Antibody mutations against diadenosine hexaphosphate hydrolase

The starting design is an antibody Fv that lies across a strand of its target, an alphaproteobacterial diadenosine hexaphosphate hydrolase, and reaches the neighboring loops and helix. All structures and binding outcomes here are computed, not measured. Numbering runs sequentially along each chain.

Target: MTNTMKRAWAEFVQPILRRPPEMQVAALCYRVTPKAEKQVLLITSRGTGRWIVPKGWPMDGKKAAEAALQEAWEEAGVTDCAAIEGHVGSYAYDKHLDHGYDAPVEVEVFKVRVKQLADIYPEHDQRTRRWVSPADAAEMVQEPGLKTILLEM

Starting design: VH: EVQLLESGGGLVQPGGSLRLSCAASGFTLRYSLMAWVRQAPGKGLEWVSRIDPRNGLTHYADSVKGRFTISRDNSKNTLYLQMNSLRAEDTAVYYCAGNVDLSGDPLNVLSDFYFDHWGQGTLVTVSS VL: DIQMTQSPSSLSASVGDRVTITCRASQSVYRFVAWYQQKPGKAPKLLIYKASNLQTGVPSRFSGSGSGTEFSLTISGLQPDDFATYYCQQDYGTPHTFGQGTKVEIK

Predicted starting complex, target first:
Amino acid sequence: MTNTMKRAWAEFVQPILRRPPEMQVAALCYRVTPKAEKQVLLITSRGTGRWIVPKGWPMDGKKAAEAALQEAWEEAGVTDCAAIEGHVGSYAYDKHLDHGYDAPVEVEVFKVRVKQLADIYPEHDQRTRRWVSPADAAEMVQEPGLKTILLEM
Amino acid sequence: EVQLLESGGGLVQPGGSLRLSCAASGFTLRYSLMAWVRQAPGKGLEWVSRIDPRNGLTHYADSVKGRFTISRDNSKNTLYLQMNSLRAEDTAVYYCAGNVDLSGDPLNVLSDFYFDHWGQGTLVTVSS
Amino acid sequence: DIQMTQSPSSLSASVGDRVTITCRASQSVYRFVAWYQQKPGKAPKLLIYKASNLQTGVPSRFSGSGSGTEFSLTISGLQPDDFATYYCQQDYGTPHTFGQGTKVEIK
């Protein structure tokens, strides 16, 4: 799309069309340490290296929570014996598109109690994973809604 | 008791190779974050390389990338640093260091890259 | 790479003094800073992790503070055993860079 077409889209088409945000699902993966402290599992994004929770698009034939657990497997090595503890909130972000255009995304967050982590998993060589306190996680992530979810843990 | 014991240092000519070993006792290397940190004479500390717990992904400082290889042998509980194409600026005391997991908990993916245990160091001198 | 800049590079102090060493990161490292003590001919020893947590076995006269880009190590009531070189280190990003060191000497 040329710069002129992007300007026309921004001026005349996009303000008239109110598109709903695209939806993703996320897994807020956590554990309780022997000292009874909660820790959350953060991963790095592949593009920018930002700290995020495991997340992805909904999957055909899966409930949202099951899709979130699948993303936790692929991106963080959380195995399928984990306990899904329900929906805990949502947050929004703007996904950068190749044309310099940002699209709004809403992310539905499911709390997952981790029982086992794999050493080798689909994205283990593309991402770093880190256990951090909920308070540290809230400072490390960028999205205000995700900060709120983390602080309420 | 956690102990880290380096060996394999010595005098080597530029362009040469040397393999450092770090024998670990009191913990299982596979579950710990392990690293090499060096210190040139009269200078500060420089991180060289690390190997991640469990999955064993390796990371290197730019100054050694392509020349040095970190590895571990979990059956011998030993960390290695293979140093090739050595240069005078590689002259340093080399420390084996780690963030050590004593829990044995399979969930304990160490996320901390500070070093709570250090070996005594082994000197590598690269000169003509 | 994240640069860690220590200040001062050296200082002279007497037993009983309160000394403070600072460390500045070139970008935010949140609370992911560690402090080490090193005596001549010895390996470094971890003192502080995650900016302010005292490592087991380290005397309580050592304390750390800071977040983001500015950090400090304070020794309250300097003892003969504390004359050494001190290093900060960020453990947020790769490479895990150290400051250049601060030598604390007897006045």

Heavy-chain CDR-H3 meets target R130 and W131, with its L107 resting on the target's V114–L117 loop. Heavy-chain R30 and R54 form salt bridges with target D119. Light-chain D91 pairs with target R130, while light-chain Y30 and F32 touch the helix bearing target M140. This design is the initial baseline.

What does heavy-chain L107W in CDR-H3 do?

Prediction: The mutant ranks lower. Leucine lies along target V114–L117 and hydrogen-bonds through its backbone to W131. Tryptophan keeps only Q116 and bonds to target R31 instead, suggesting that its ring is too bulky to settle there.

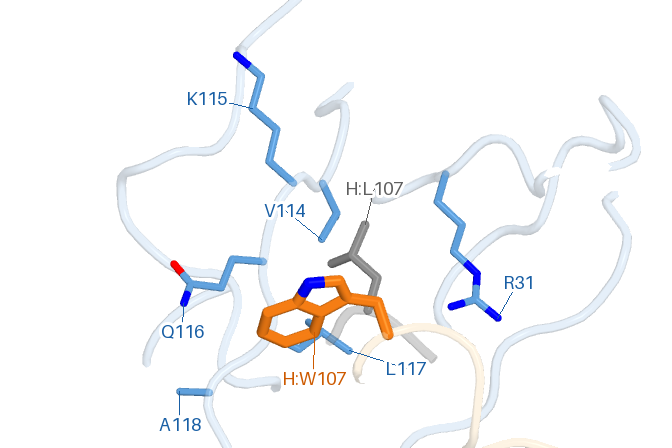
Heavy-chain L107W near target R31 and V114–A118, with the old side chain gray, the new one orange and target residues blue. Dashes in these pictures mark polar contacts in a single prediction; some don't hold up in repeat predictions, and the text doesn't count them.

How does heavy-chain N55E + light-chain F32Y + Y92D fare?

Prediction: It is far less likely to bind, by the model, which finds no reliable pose. Glutamate brings a negative charge beside target D119, and aspartate removes the ring that lay on target W51. Either could hurt, as could the hydroxyl added near target M140.

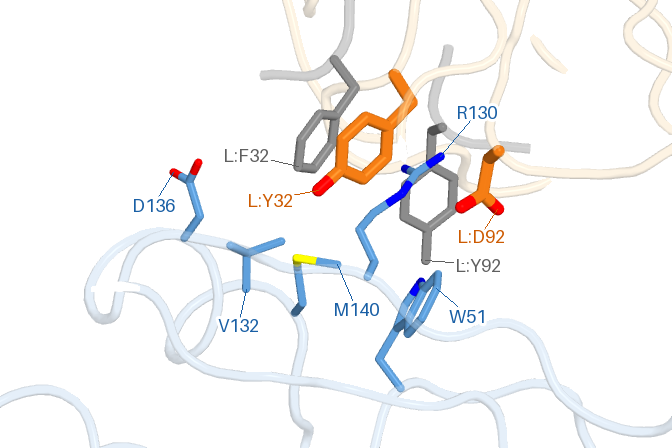
Light-chain F32Y + Y92D with target W51, R130, V132 and M140.

What about heavy-chain L57N + S111W + light-chain D91W?

Prediction: This mutant comes out far behind, with no dependable placement. Heavy-chain S111 and light-chain D91 both held target R130, so two tryptophans may crowd that arginine while removing its acidic partner. Asparagine also replaces the leucine that touched target D125.

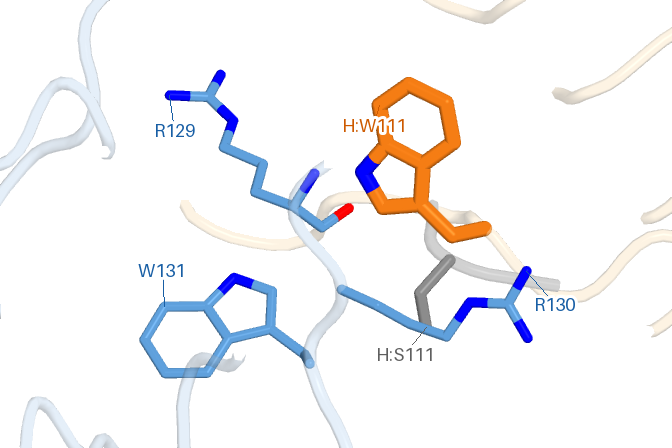
Heavy-chain S111W beside target R129–W131.

What follows from heavy-chain L57V + light-chain R31L + F32R?

Prediction: Affinity is expected to drop sharply, and the pose becomes uncertain. Light-chain F32 covered target R130, V132 and M140, where arginine might be repelled. The mutant also removes a positive charge near target D136 and shortens the side chain facing D125, so the cause is unresolved.

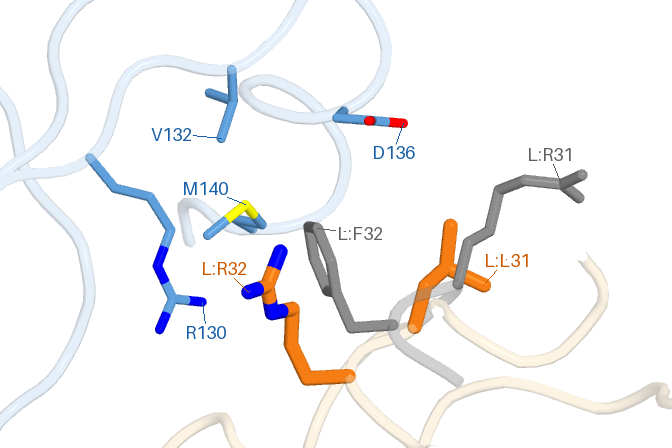
Light-chain R31L + F32R with target R130, V132, D136 and M140.

What happens with heavy-chain D105I alone?

Prediction: The mutation is predicted to be very harmful, leaving no trustworthy pose. This CDR-H3 aspartate only grazes target R31, so its contacts do not explain the loss. A hydrophobic, branched side chain may disturb the loop's shape.

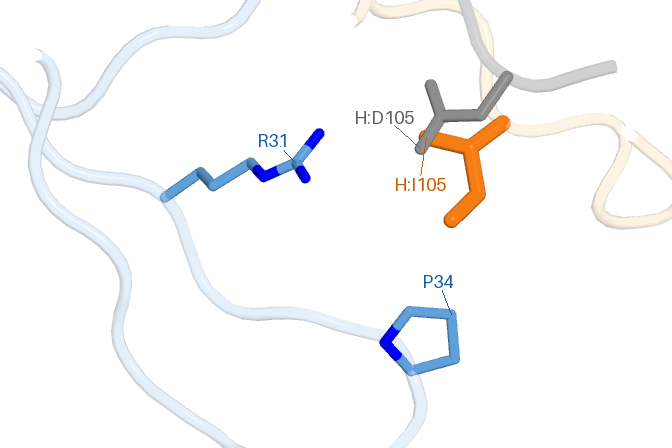
Heavy-chain D105I near target R31 and P34.

And heavy-chain N55S in CDR-H2?

Prediction: It ranks higher and becomes the baseline. Asparagine pressed against target D119, whereas serine only brushes D119 and H124. Heavy-chain R50 and D52 gain hydrogen bonds to target T128, and heavy-chain V109 reaches target W131. The smaller residue may let the antibody seat more closely.

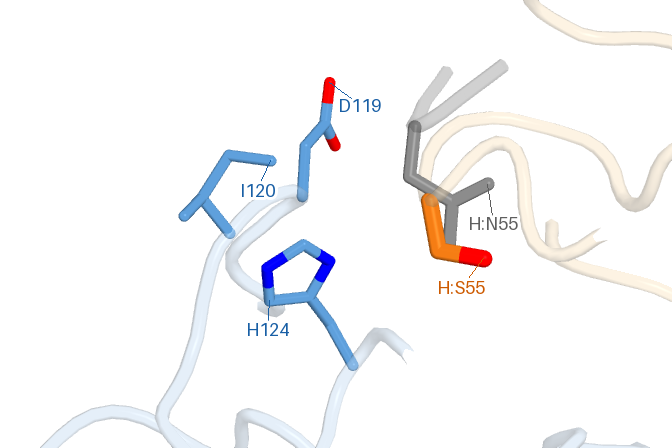
Heavy-chain N55S with target D119, I120 and H124.

How does heavy-chain L57M + L107I + N108S compare?

Prediction: This combination ranks much lower. Methionine loses touch with target R127, isoleucine gives up target L117 and the bond to W131, and serine drops the bond to target R31. Even conservative substitutions apparently loosen the fit when combined.

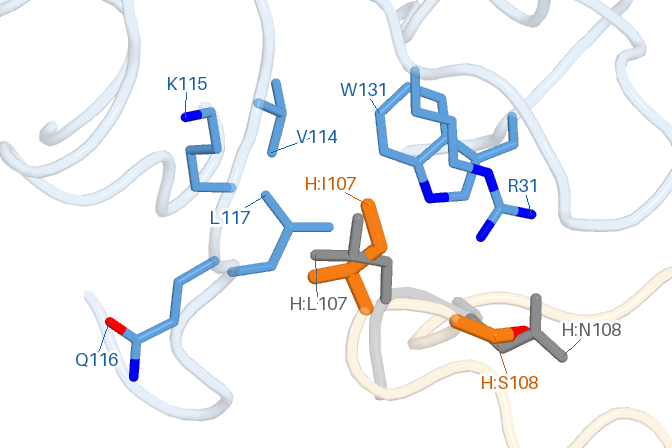
Heavy-chain L107I + N108S with target R31, V114–L117 and W131.

What comes of heavy-chain R54N + L110F + light-chain F32N?

Prediction: Binding becomes far less likely in the model, and no convincing pose emerges. Asparagine cannot reproduce the salt bridge from heavy-chain R54 to target D119, nor the broad contact of light-chain F32 with target R130 and M140. Phenylalanine also adds bulk where the heavy-chain backbone pairs with target W131. Any of these might contribute.

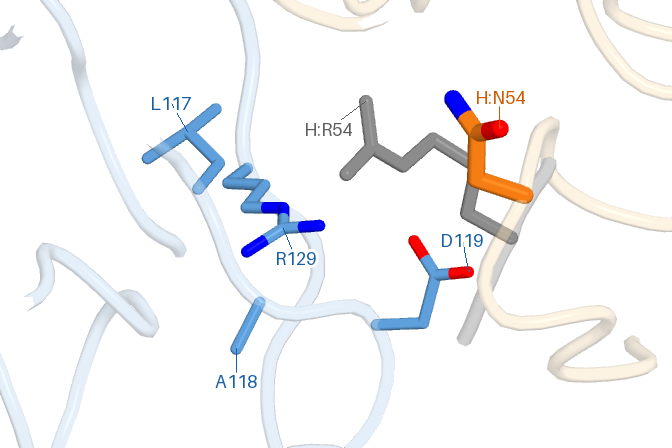
Heavy-chain R54N beside target L117, D119 and R129.

What is the effect of heavy-chain D105E?

Prediction: It is predicted to be harmless, and the baseline stays. Aspartate now forms a salt bridge with target R31, but glutamate makes no lasting contact. Heavy-chain L110 gains target R129 as heavy-chain V109 leaves target W131. Given the isoleucine result, polarity or charge may matter more here than the bridge itself.

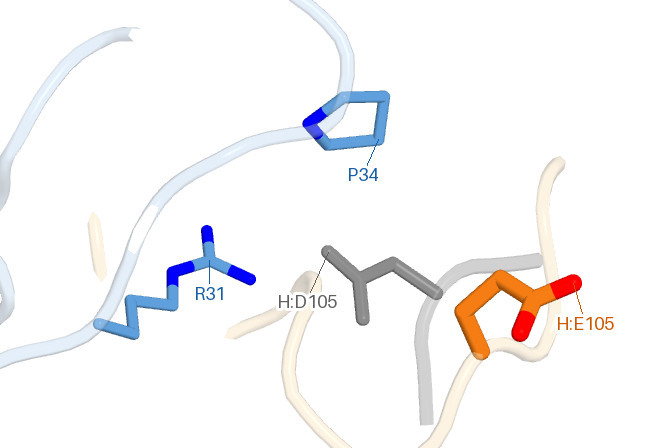
Heavy-chain D105E near target R31 and P34.

Where does heavy-chain L57D + S111F + light-chain D91E land?

Prediction: It falls far behind. Aspartate abandons leucine's contacts with target D125 and R127, perhaps repelled by D125, and phenylalanine loses serine's backbone bond to target R130. Heavy-chain bonds to target T128 and L117 also vanish. Glutamate's salt bridge to R130 does not compensate.

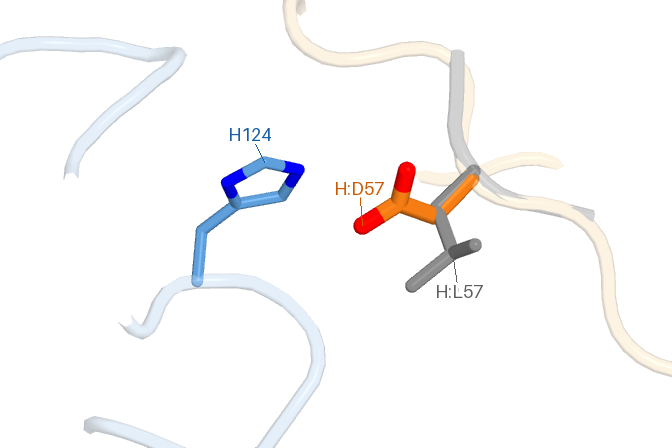
Heavy-chain L57D near target H124, with the old binder laid onto the new pose.

What does heavy-chain N108H change?

Prediction: The ranking is about level, so asparagine stays. Histidine gives up the hydrogen bond to target R31, while light-chain Y92 gains a backbone bond to target R130. The bond to R31 thus appears dispensable.

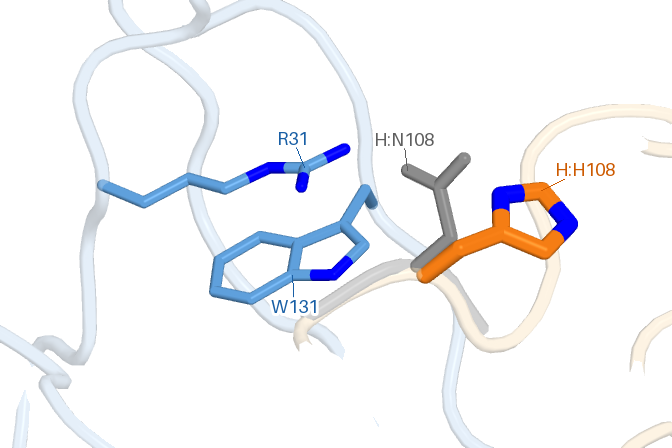
Heavy-chain N108H with target R31 and W131.

How is heavy-chain L107P received?

Prediction: It is expected to reduce affinity greatly. Proline only skims target R31 and K115, losing leucine's contacts with Q116 and L117. It has no backbone NH and restricts the loop's shape, which may explain the lost bond to target W131. CDR-H2 also loses bonds to target T128 and L117.

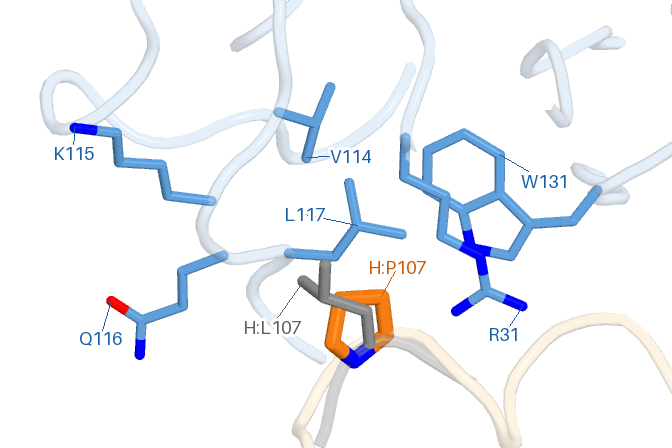
Heavy-chain L107P with target R31, V114–L117 and W131.

What about heavy-chain D105E + S111F + light-chain F32W?

Prediction: The mutant ranks far lower. The new rings add contacts, phenylalanine with target R129 and tryptophan with target V132, but heavy-chain R54 and L107 lose target L117. Glutamate again misses target R31. Since D105E alone is neutral, the rings probably shift the antibody, though neither is tested separately.

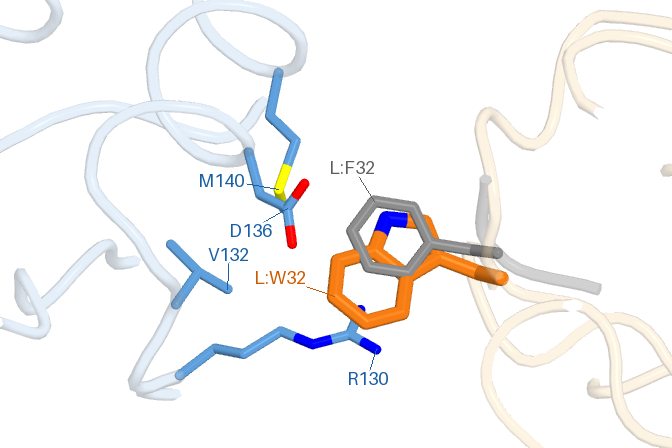
Light-chain F32W with target R130, V132, D136 and M140.

How does heavy-chain N108W + D112Q + light-chain F32H do?

Prediction: It is much less likely to bind, by the model, and its placement is unreliable. Tryptophan may overfill the space by target R31, and histidine offers target M140 a more polar ring. Heavy-chain D112 had only marginal contact with target R130.

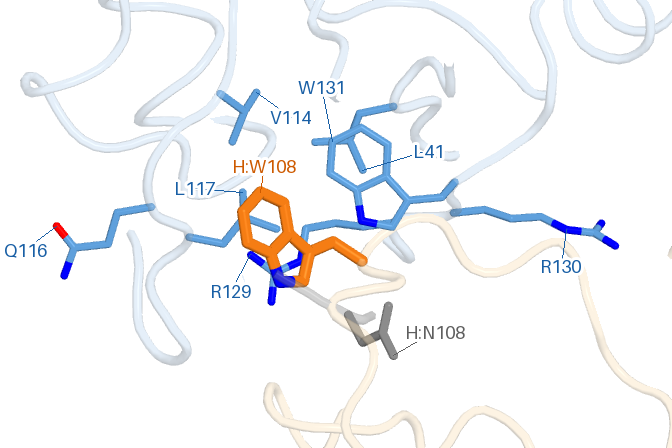
Heavy-chain N108W, laid onto the earlier design's pose, near target L41, V114, L117 and R129–W131.

What happens with light-chain Y30V in CDR-L1?

Prediction: It comes out ahead and is carried forward. Tyrosine touched target E139 and M140 and bonded to the E139 backbone; valine simply rests on E139. Heavy-chain contacts with target L117 and W131 also thin out. The contacts do not explain the gain, though a compact residue may suit this helix.

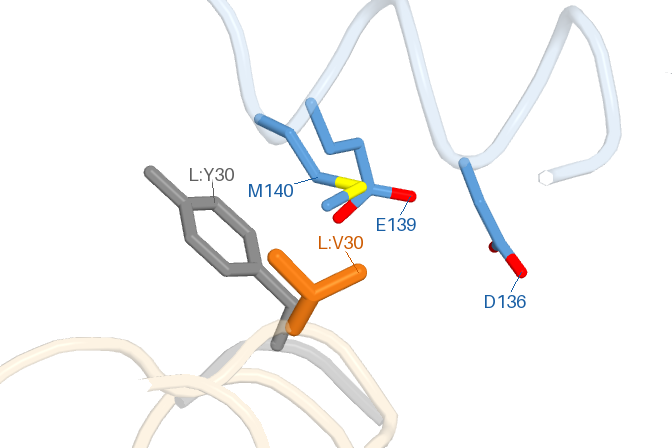
Light-chain Y30V with target D136, E139 and M140.

And heavy-chain V109A + D112G + light-chain P95K?

Prediction: The combination is expected to enhance affinity and becomes the baseline. Valine's contact with target R129 and aspartate's salt bridge to R130 disappear, as does the bond from heavy-chain R50 to target T128. None of the new residues holds the target steadily. However, heavy-chain L107 regains target L117, and heavy-chain N108 and L110 bond to target R31 and W131, respectively. CDR-H3 may settle better, but no single mutation can be credited.

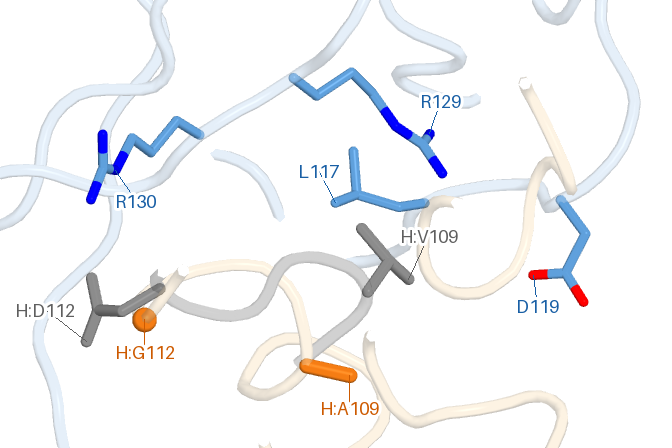
Heavy-chain V109A + D112G with target L117, D119, R129 and R130.

The best design overall carries heavy-chain N55S + V109A + D112G and light-chain Y30V + P95K. It ranks far above the start, with a confidently modeled interface.

Final design: VH: EVQLLESGGGLVQPGGSLRLSCAASGFTLRYSLMAWVRQAPGKGLEWVSRIDPRSGLTHYADSVKGRFTISRDNSKNTLYLQMNSLRAEDTAVYYCAGNVDLSGDPLNALSGFYFDHWGQGTLVTVSS VL: DIQMTQSPSSLSASVGDRVTITCRASQSVVRFVAWYQQKPGKAPKLLIYKASNLQTGVPSRFSGSGSGTEFSLTISGLQPDDFATYYCQQDYGTKHTFGQGTKVEIK

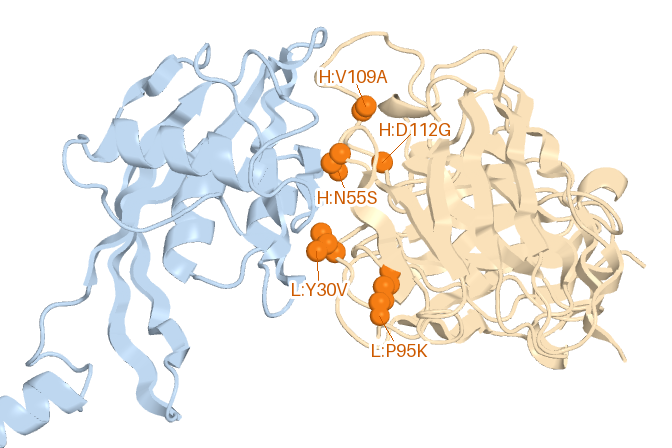
The final complex, with the target pale blue, the binder pale orange and side chains that differ from the start as orange spheres.

What does this target want from a binder?

The predictions favor a close fit along target R129–W131, held by backbone bonds from heavy-chain L107, L110 and S111, with heavy-chain F113 and light-chain F32, D91 and Y92 surrounding target R130. They favor leucine at heavy-chain 107, an acid at heavy-chain 105, and compact residues at heavy-chain 55 and light-chain 30. The best model also pairs heavy-chain R30 and R54 with target D119, and light-chain R31 and K50 with target D136.

The predictions argue against tryptophan or proline at heavy-chain 107 and isoleucine at heavy-chain 105. Large rings at heavy-chain 111 and replacements of heavy-chain L57 or light-chain F32 also fare poorly, although these appear only in combinations.